Mutations in a minibinder against dTDP-4-dehydrorhamnose 3,5-epimerase

The target is dTDP-4-dehydrorhamnose 3,5-epimerase from Flavobacteriales, possibly a single domain of it.

Target sequence: MELPGIIEGGKHSDDRGNLFFNRNFDASEIKRIYFIENKDIHFVRGWTGHKIEQRWFTASHGSFIIKLVTLEDFEKSKKEPQIFEFELNSKKLDIIHIPKGYATAIQSKETDSKLLVMADYRLGEINDDYRYPLDYFENL

Starting binder sequence: QPLTPKERHLRYLQEELAEAEERKANGGKIVNEESGQTAEARIAFAKREIAKVEQEVQEEQQQQQ

Predicted structure:
């Protein structure tokens, strides 16, 4: 099973302003994008997962905490699932890769945070939305 | 008595089905703007998942006897 991870980006500044870039990211797989803004820093959006699609997250503004759990751990109803946790800020265009088979929970760390989401399937192309209640695991 | 994780999942799926059916009855076509999922697709998906999870709940209850 592929592990989620950070694709590290960069930032360049000069007299024209800032260029945020990611030389390690190949955008040719991306078929659609959208933004998420949570209503406040206390709201947690999730659990949402995909068995076929992948996702890539980057913060265009502010910062986020992103938790991931495999869909397998949901289906097995594990009491202590393995949790992957990432902090994501908007300082240098870091991108989190979320492979197929994971569900995510998204929480903003500061007000006015905006998350760009990239996906590798076109809108409506497949029916691949798996959702679980946030209280599915006792300790999350 | 507290619900098990699968019982909570079943209740969640039942609520999802009811919402999707209500939105369809009110003329709604797309119920998930992020994925483009139609009300009809979500209803079909939820019914399949409910049937699967209902069986799993029954099996867990039998194993506890």
């Amino acid at each position: 099973m592929e592990l989620p991870g950070i694709i590290e980006g960069g930032k360049h500044s000069d007299d024209r302003g800032n260029l945020f870039f990611n030389r390690n990211f190949d955008a040719s797989e991306i078929k659609r994008i959208y933004f998420i803004e949570n209503k406040d820093i206390h709201f947690v959006r999730g659990w949402t997962g995909h068995k076929i699609e992948q996702r890539w997250f980057t913060a265009s503004h502010g910062s986020f905490i992103i938790k991931l759990v495999t869909l397998e751990d949901f289906e097995k109803s594990k009491k202590e699932p393995q949790i992957f946790e990432f902090e994501l800020n908007s300082k240098k265009l870091d991108i989190i890769h979320i492979p197929k088979g994971y569900a995510t929970a998204i929480q903003s760390k500061e007000t006015d945070s905006k998350l760009l989401v990239m996906a590798d399937y076109r809108l409506g192309e497949i029916n691949d939305d798996y959702r679980y209640p946030l209280d599915y695991f006792e300790n999350l | 008595q507290p619900l098990t994780p699968k019982e909570r999942h079943l209740r969640y799926l039942q609520e999802e089905l009811a919402e999707a059916e209500e939105r369809k009855a009110n003329g709604g076509k797309i119920v998930n703007e992020e994925s483009g999922q139609t009300a009809e697709a979500r209803i079909a998906f939820a019914k399949r998942e409910i049937a699967k999870v209902e069986q799993e709940v029954q099996e867990e209850q039998q194993q506890q006897q």

The structures here are predictions, and every statement about binding is inferred from them, without any measurement.

1. Ser35Phe + Ala41Tyr has lower predicted affinity than the starting design, which remains the incumbent, the best design so far. In that design, the binder's loop residue Ser35 hydrogen-bonds to the target's Asp129 and, backbone to backbone, to Gly124, while Ala41 in helix 2 grazes the target's Asn127. The mutant cannot be placed on the target with confidence. One or both aromatic rings may be too bulky for these sites.

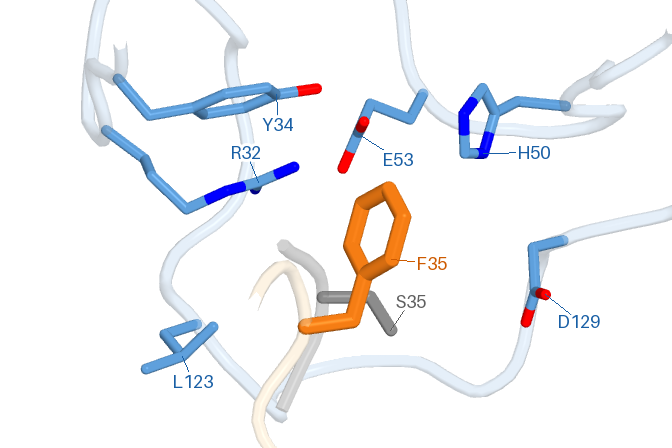
Ser35Phe near the target's Arg32, Tyr34, Leu123 and Asp129, with the old side chain gray, the new one orange and target residues blue. Throughout, dashed lines are the polar contacts of just the one model drawn; the text counts only contacts that most of the models share.

2. Ala20Val scores above the incumbent and replaces it. Neither side chain at this helix 1 position makes a lasting contact with the target. Elsewhere, the binder's His9 and Arg42 gain hydrogen bonds to the backbone of the target's Arg131 and Asp129, respectively, and its Phe45 packs against Asp129, although its Lys6 loses a bond to the target's Ser77. Valine may act indirectly, by adjusting how the helices sit.

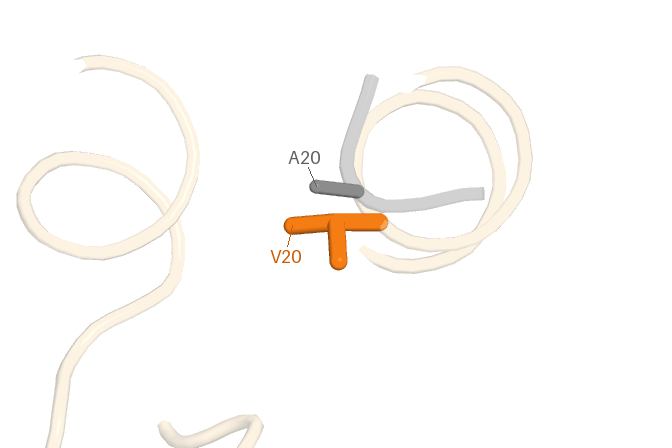
Ala20Val, with no target residue near enough to draw.

3. With Phe45Tyr + Lys52Arg, both in helix 2, predicted affinity falls. Phe45 lies against the target's Asn127, Asp129 and Tyr130, but tyrosine keeps only Tyr130. Lys52 forms a salt bridge with the target's Glu75, despite the like charge of nearby Lys51, whereas arginine makes no lasting contact. Either conservative change could account for the drop.

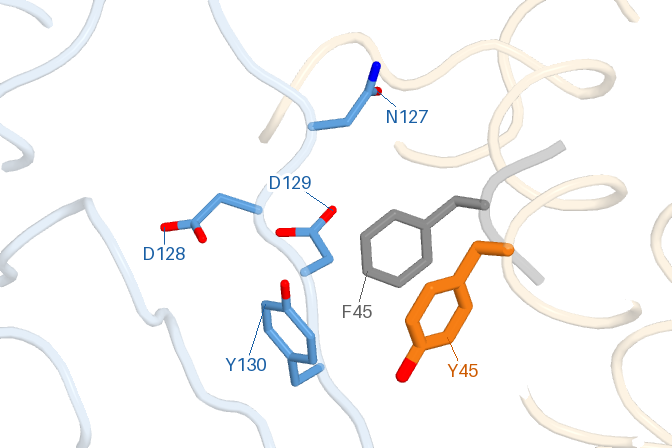
Phe45Tyr beside the target's Asn127, Asp128, Asp129 and Tyr130.

4. Gln37Met scores below the incumbent. Gln37, on the binder's strand, hydrogen-bonds to the target's Asn127, and methionine merely packs against it. As the only mutation here, it suggests that this exposed amide is better served by a polar partner than by a hydrophobic one of similar length.

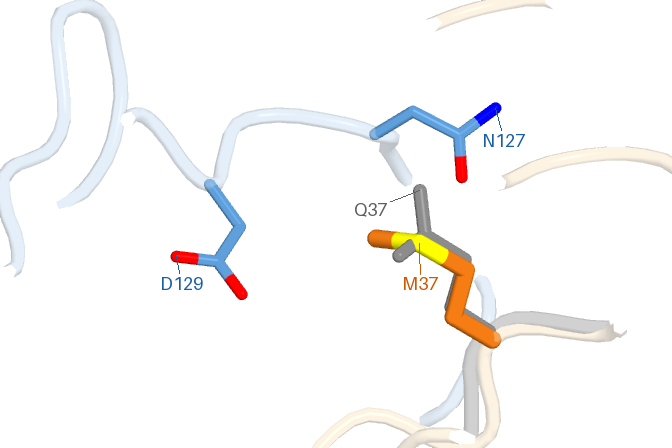
Gln37Met next to the target's Asn127 and Asp129.

5. Predicted affinity is lower for Ala41Thr + Glu49Ile. In helix 2, threonine brushes the target's Asn127 as alanine does, and isoleucine rests on the target's Tyr130 as glutamate does. The binder's Phe45, however, loses its packing against Asp129. Two β-branched residues, which tend to suit helices poorly, may disturb the ring that sits between them.

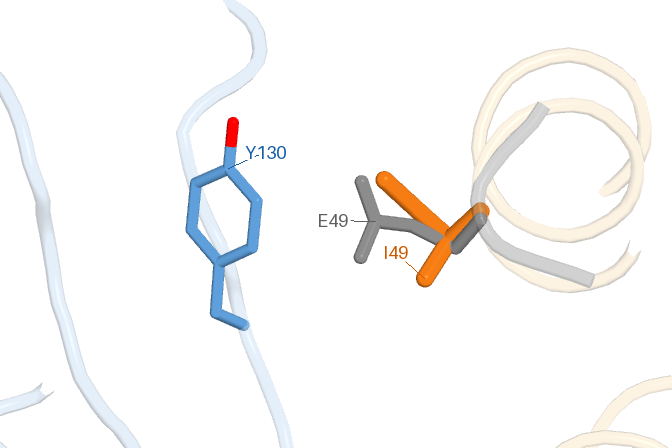
Glu49Ile beside the target's Tyr130.

6. Glu34Gly + Phe45Ile scores far below the incumbent. Glycine preserves the binder loop's backbone hydrogen bond to the target's Arg32 but gives up Glu34's packing on the target's Tyr34. Isoleucine at binder position 45 reaches Asn127 but no longer Asp129 or Tyr130. Both mutations remove contact surface, and glycine may also loosen the loop.

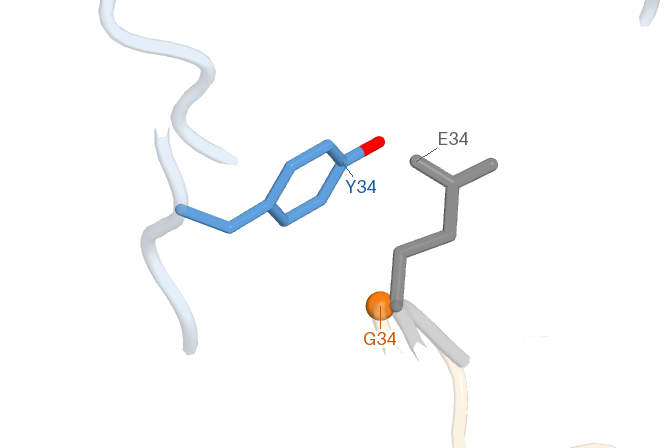
Glu34Gly with the target's Tyr34.

7. Predicted affinity falls with Lys6His + Ser35Val. In helix 1, histidine keeps lysine's hydrogen bond to the backbone of the target's Glu75 and adds one to Ser77. Valine retains the binder loop's backbone bond to the target's Gly124. These contacts do not explain the decline, and an extra hydrogen bond evidently does not guarantee a better result.

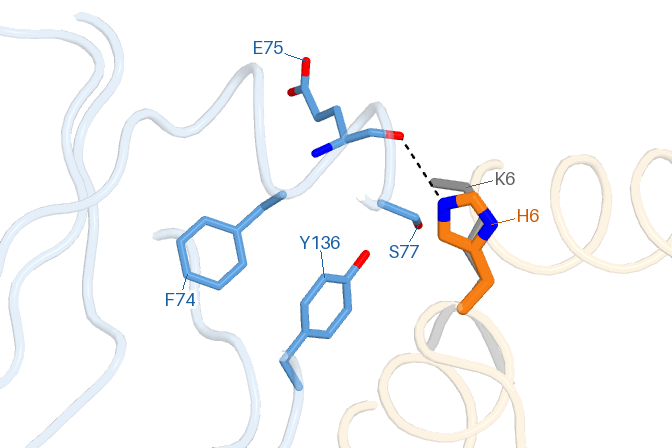
Lys6His among the target's Phe74, Glu75, Ser77 and Tyr136.

8. Pro5Ala + Ala41Asp has higher predicted affinity and becomes the incumbent. Near the start of helix 1, alanine keeps proline's contact with the target's Tyr136 but not with Ser77. Aspartate packs against the target's Asn127, which Ala41 only grazes, and the binder's Glu16 gains packing on the target's Arg131. A short polar side chain plausibly suits Asn127, though the gain cannot be assigned to either mutation.

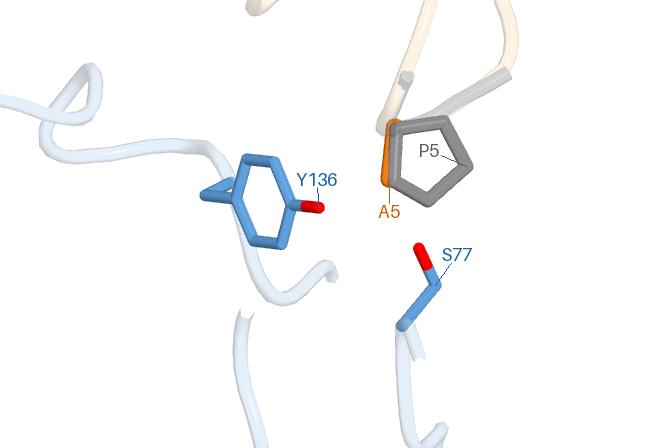
Pro5Ala near the target's Ser77 and Tyr136.

9. Gly28Glu + Gln63Ala scores above the incumbent, and both mutations carry forward. Neither position, one in a loop and one late in helix 2, holds a contact with the target before or after. The binder's Lys6 regains its hydrogen bond to the target's Ser77, and its Asp41 forms one with Asn127. A steadier binder fold could be responsible, but the contacts do not establish this.

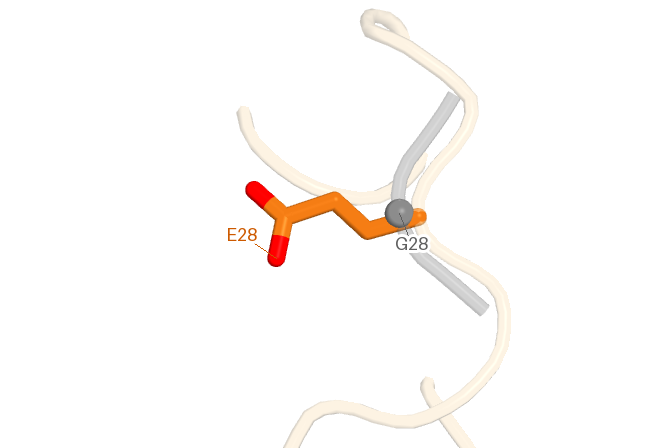
Gly28Glu, with no target residue within drawing range.

10. For Leu3Gln + Arg8Ala, predicted affinity is lower. Arg8 in helix 1 packs and forms a salt bridge with the target's Asp135, and hydrogen-bonds to the backbone of Asp135 and Tyr136. Alanine loses all of this and only skims the target's Asn139, as does the new Gln3 in the binder's opening loop. Losing a long, positive side chain beside an acidic residue is the likelier cause.

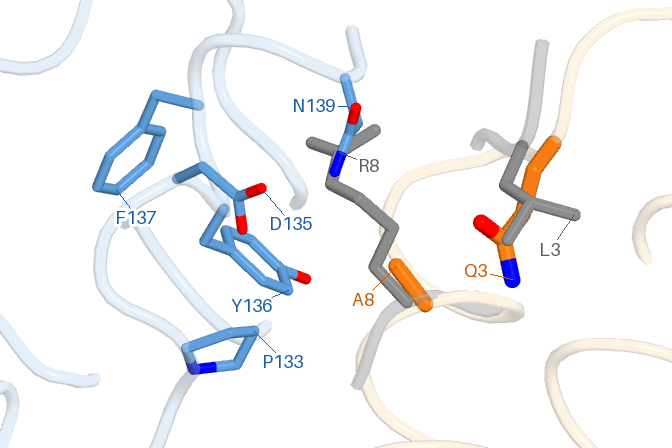
Arg8Ala and Leu3Gln near the target's Pro133, Asp135, Tyr136 and Asn139.

11. Thr4Ser + Arg48Glu scores about level with the incumbent, which stays. Neither the loop position nor the helix 2 position engages the target in either design. The binder's Asp41 loses its hydrogen bond to the target's Asn127 at no apparent cost, and even the charge reversal seems tolerated.

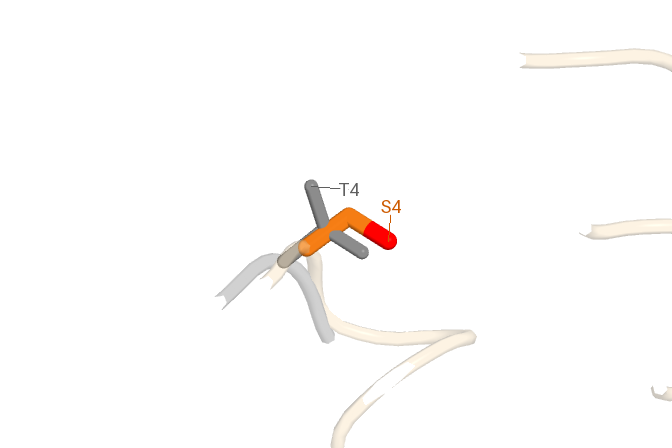
Thr4Ser, with no target residue close enough to show.

12. Predicted affinity falls sharply with Ala5Phe + Arg42Ile. Phenylalanine extends the binder's contact from the target's Tyr136 to Ser77 and Lys79. In helix 2, isoleucine loses Arg42's hydrogen bond to the backbone of the target's Asp129, and the binder's Asn32 also lets go of Asp129. Those bonds may matter more than relieving the repulsion between Arg42 and the target's Arg131, although the new ring could also be displacing helix 1.

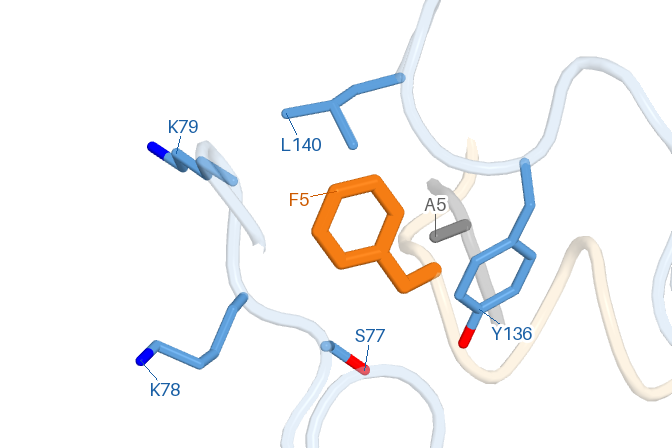
Ala5Phe among the target's Ser77, Lys78, Lys79, Tyr136 and Leu140.

13. Lys6Met + Glu49Ser has much lower predicted affinity. In the incumbent, Lys6 hydrogen-bonds to the target's Ser77 and Glu75 backbone, and Glu49 lies against the target's Tyr130. The mutant yields no reliable binding pose, so its contacts are unknown. Methionine lacks lysine's donor group and serine is much shorter than glutamate, so both helices may lose support.

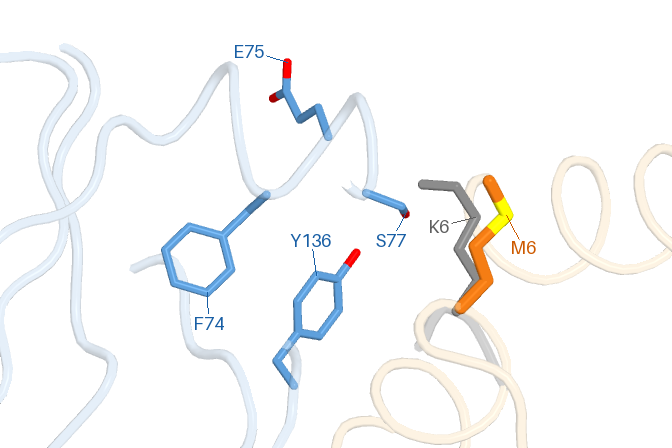
Lys6Met, laid onto the earlier design's pose, near the target's Phe74, Glu75, Ser77 and Tyr136.

14. Leu3Arg + Phe45Ser scores well below the incumbent, a large drop. Binder position 3 stays clear of the target. Serine trades Phe45's broad packing for a hydrogen bond to the target's Asn127, while the binder's Arg42 loses its bond to Asp129 and its Glu49 leaves Tyr130. The ring appears to help seat its helix 2 neighbours as well.

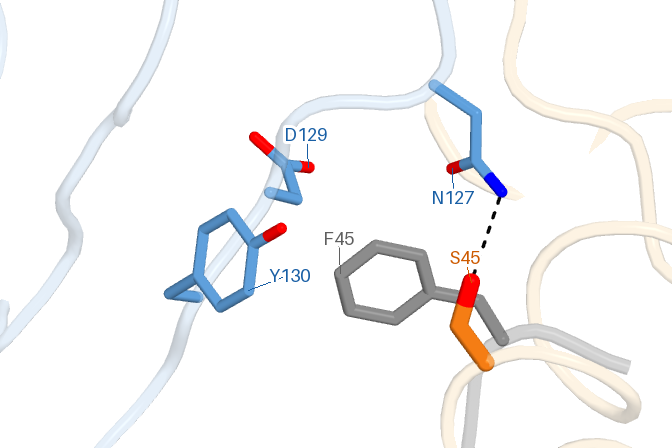
Phe45Ser beside the target's Asn127, Asp129 and Tyr130.

15. With Glu15Ala + Glu56Asp, predicted affinity rises, making this mutant the incumbent. The positions lie in helices 1 and 2, and neither has a persistent target contact before or after. The binder's Lys6 even loses its bond to the target's Ser77. Alanine may stabilize helix 1, but the contacts leave the gain unexplained.

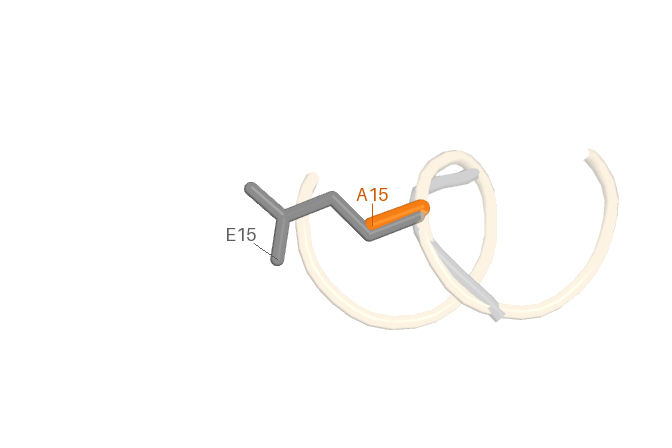
Glu15Ala, with no target residue nearby to draw.

16. Predicted affinity is far lower for Ala5Gly + Phe45Glu. Glycine only brushes the target's Tyr136 and Glu138, and probably weakens helix 1. Glutamate loses the target's Tyr130 and scarcely reaches Asn127 and Asp129, and the binder's Arg42 again loses its bond to Asp129. A negative charge seems a poor substitute for a ring so near that aspartate.

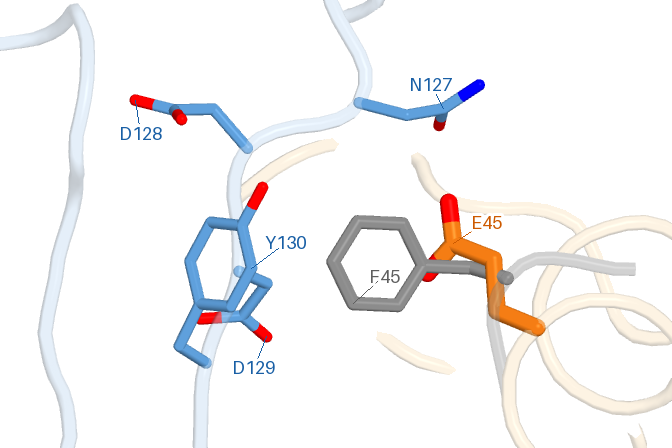
Phe45Glu near the target's Asn127, Asp128, Asp129 and Tyr130.

17. Gln37Tyr + Phe45Ile scores far below the incumbent. Tyrosine gives up glutamine's hydrogen bond to the target's Asn127, but packs along Asn127, Asp128 and Asp129 and bonds to the Asp128 backbone. Isoleucine again contacts only Asn127. Both mutants carrying Phe45Ile fall steeply, which points to that mutation, though it is never tested alone.

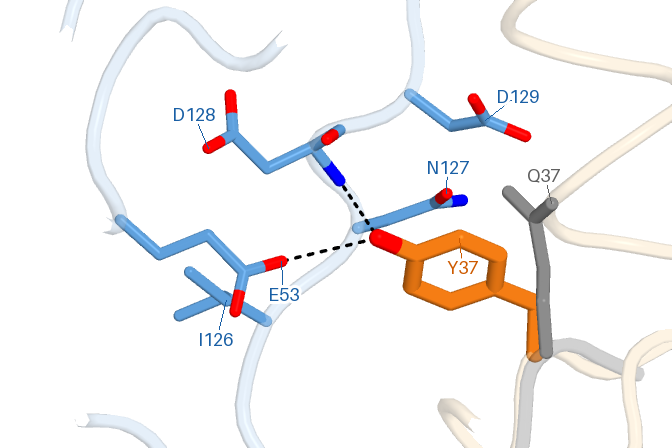
Gln37Tyr among the target's Glu53, Ile126, Asn127, Asp128 and Asp129.

18. Predicted affinity rises with Arg8Lys + Ala46Leu, and this mutant takes over as incumbent. Lysine keeps the packing and backbone hydrogen bond at the target's Asp135, but loses the salt bridge and the bond to Tyr136. Binder position 46, in helix 2, stays off the target. The interface contacts thin out and so do not explain the gain; leucine may improve packing within the binder.

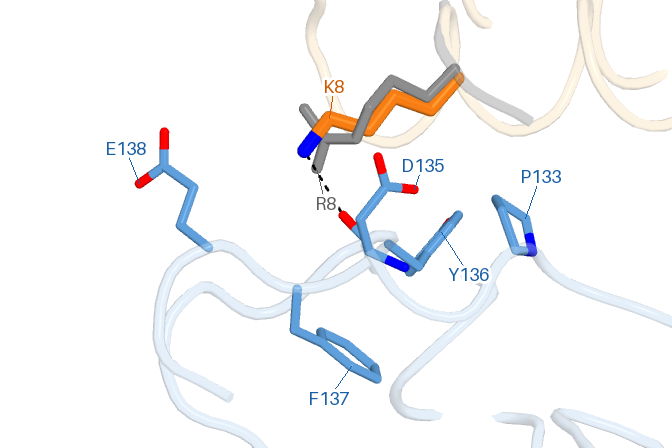
Arg8Lys beside the target's Pro133, Asp135, Tyr136, Phe137 and Glu138.

Mutant 18 is the best design overall, with a confidently predicted interface and far higher predicted affinity than the start. It carries Pro5Ala + Arg8Lys + Glu15Ala + Ala20Val + Gly28Glu + Ala41Asp + Ala46Leu + Glu56Asp + Gln63Ala.

Final binder sequence: QPLTAKEKHLRYLQAELAEVEERKANGEKIVNEESGQTAEDRIAFLKREIAKVEQDVQEEQQAQQ

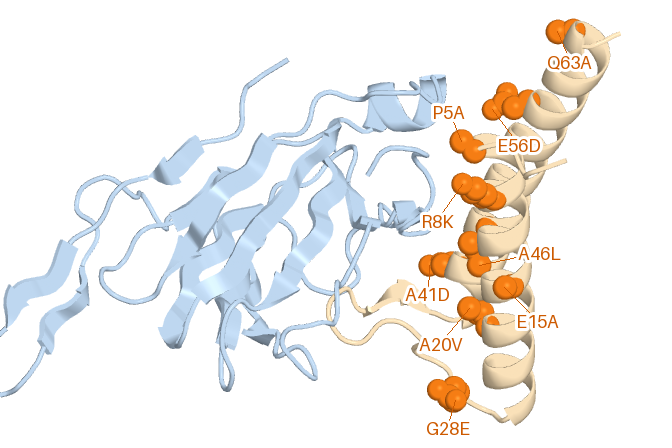
The final complex, with the target pale blue, the binder pale orange and side chains that differ from the start shown as orange spheres.

The predictions favor a binder that covers the target's stretch from Asn127 to Tyr136. The most consistent preference is for phenylalanine at binder position 45, against Asp129 and Tyr130: every mutant that replaces it scores lower, although each carries a second mutation. Around it, the favored binder has polar Gln37 and Asp41 at the target's Asn127, Asn32 and Arg42 as donors to Asp129, and Glu49 against Tyr130. Its loop residues Glu34 and Ser35 make backbone bonds to the target's Arg32 and Gly124.

Along helix 1, the predictions favor alanine at position 5 against the target's Tyr136, Lys6 reaching the Glu75 backbone, and a long, positive side chain at position 8 beside Asp135. The binder's His9, Tyr12 and Glu16, never mutated, supply ring packing around the target's Tyr132 and a salt bridge to Arg131.

The changes to avoid, mostly judged from paired mutations, are hydrophobic replacements at binder positions 6, 35, 37 and 42, bulky rings at 5 and 41, and glycine at 5 or 34. Several predicted gains come entirely from positions off the interface, so the binder's own fold deserves as much attention as new contacts.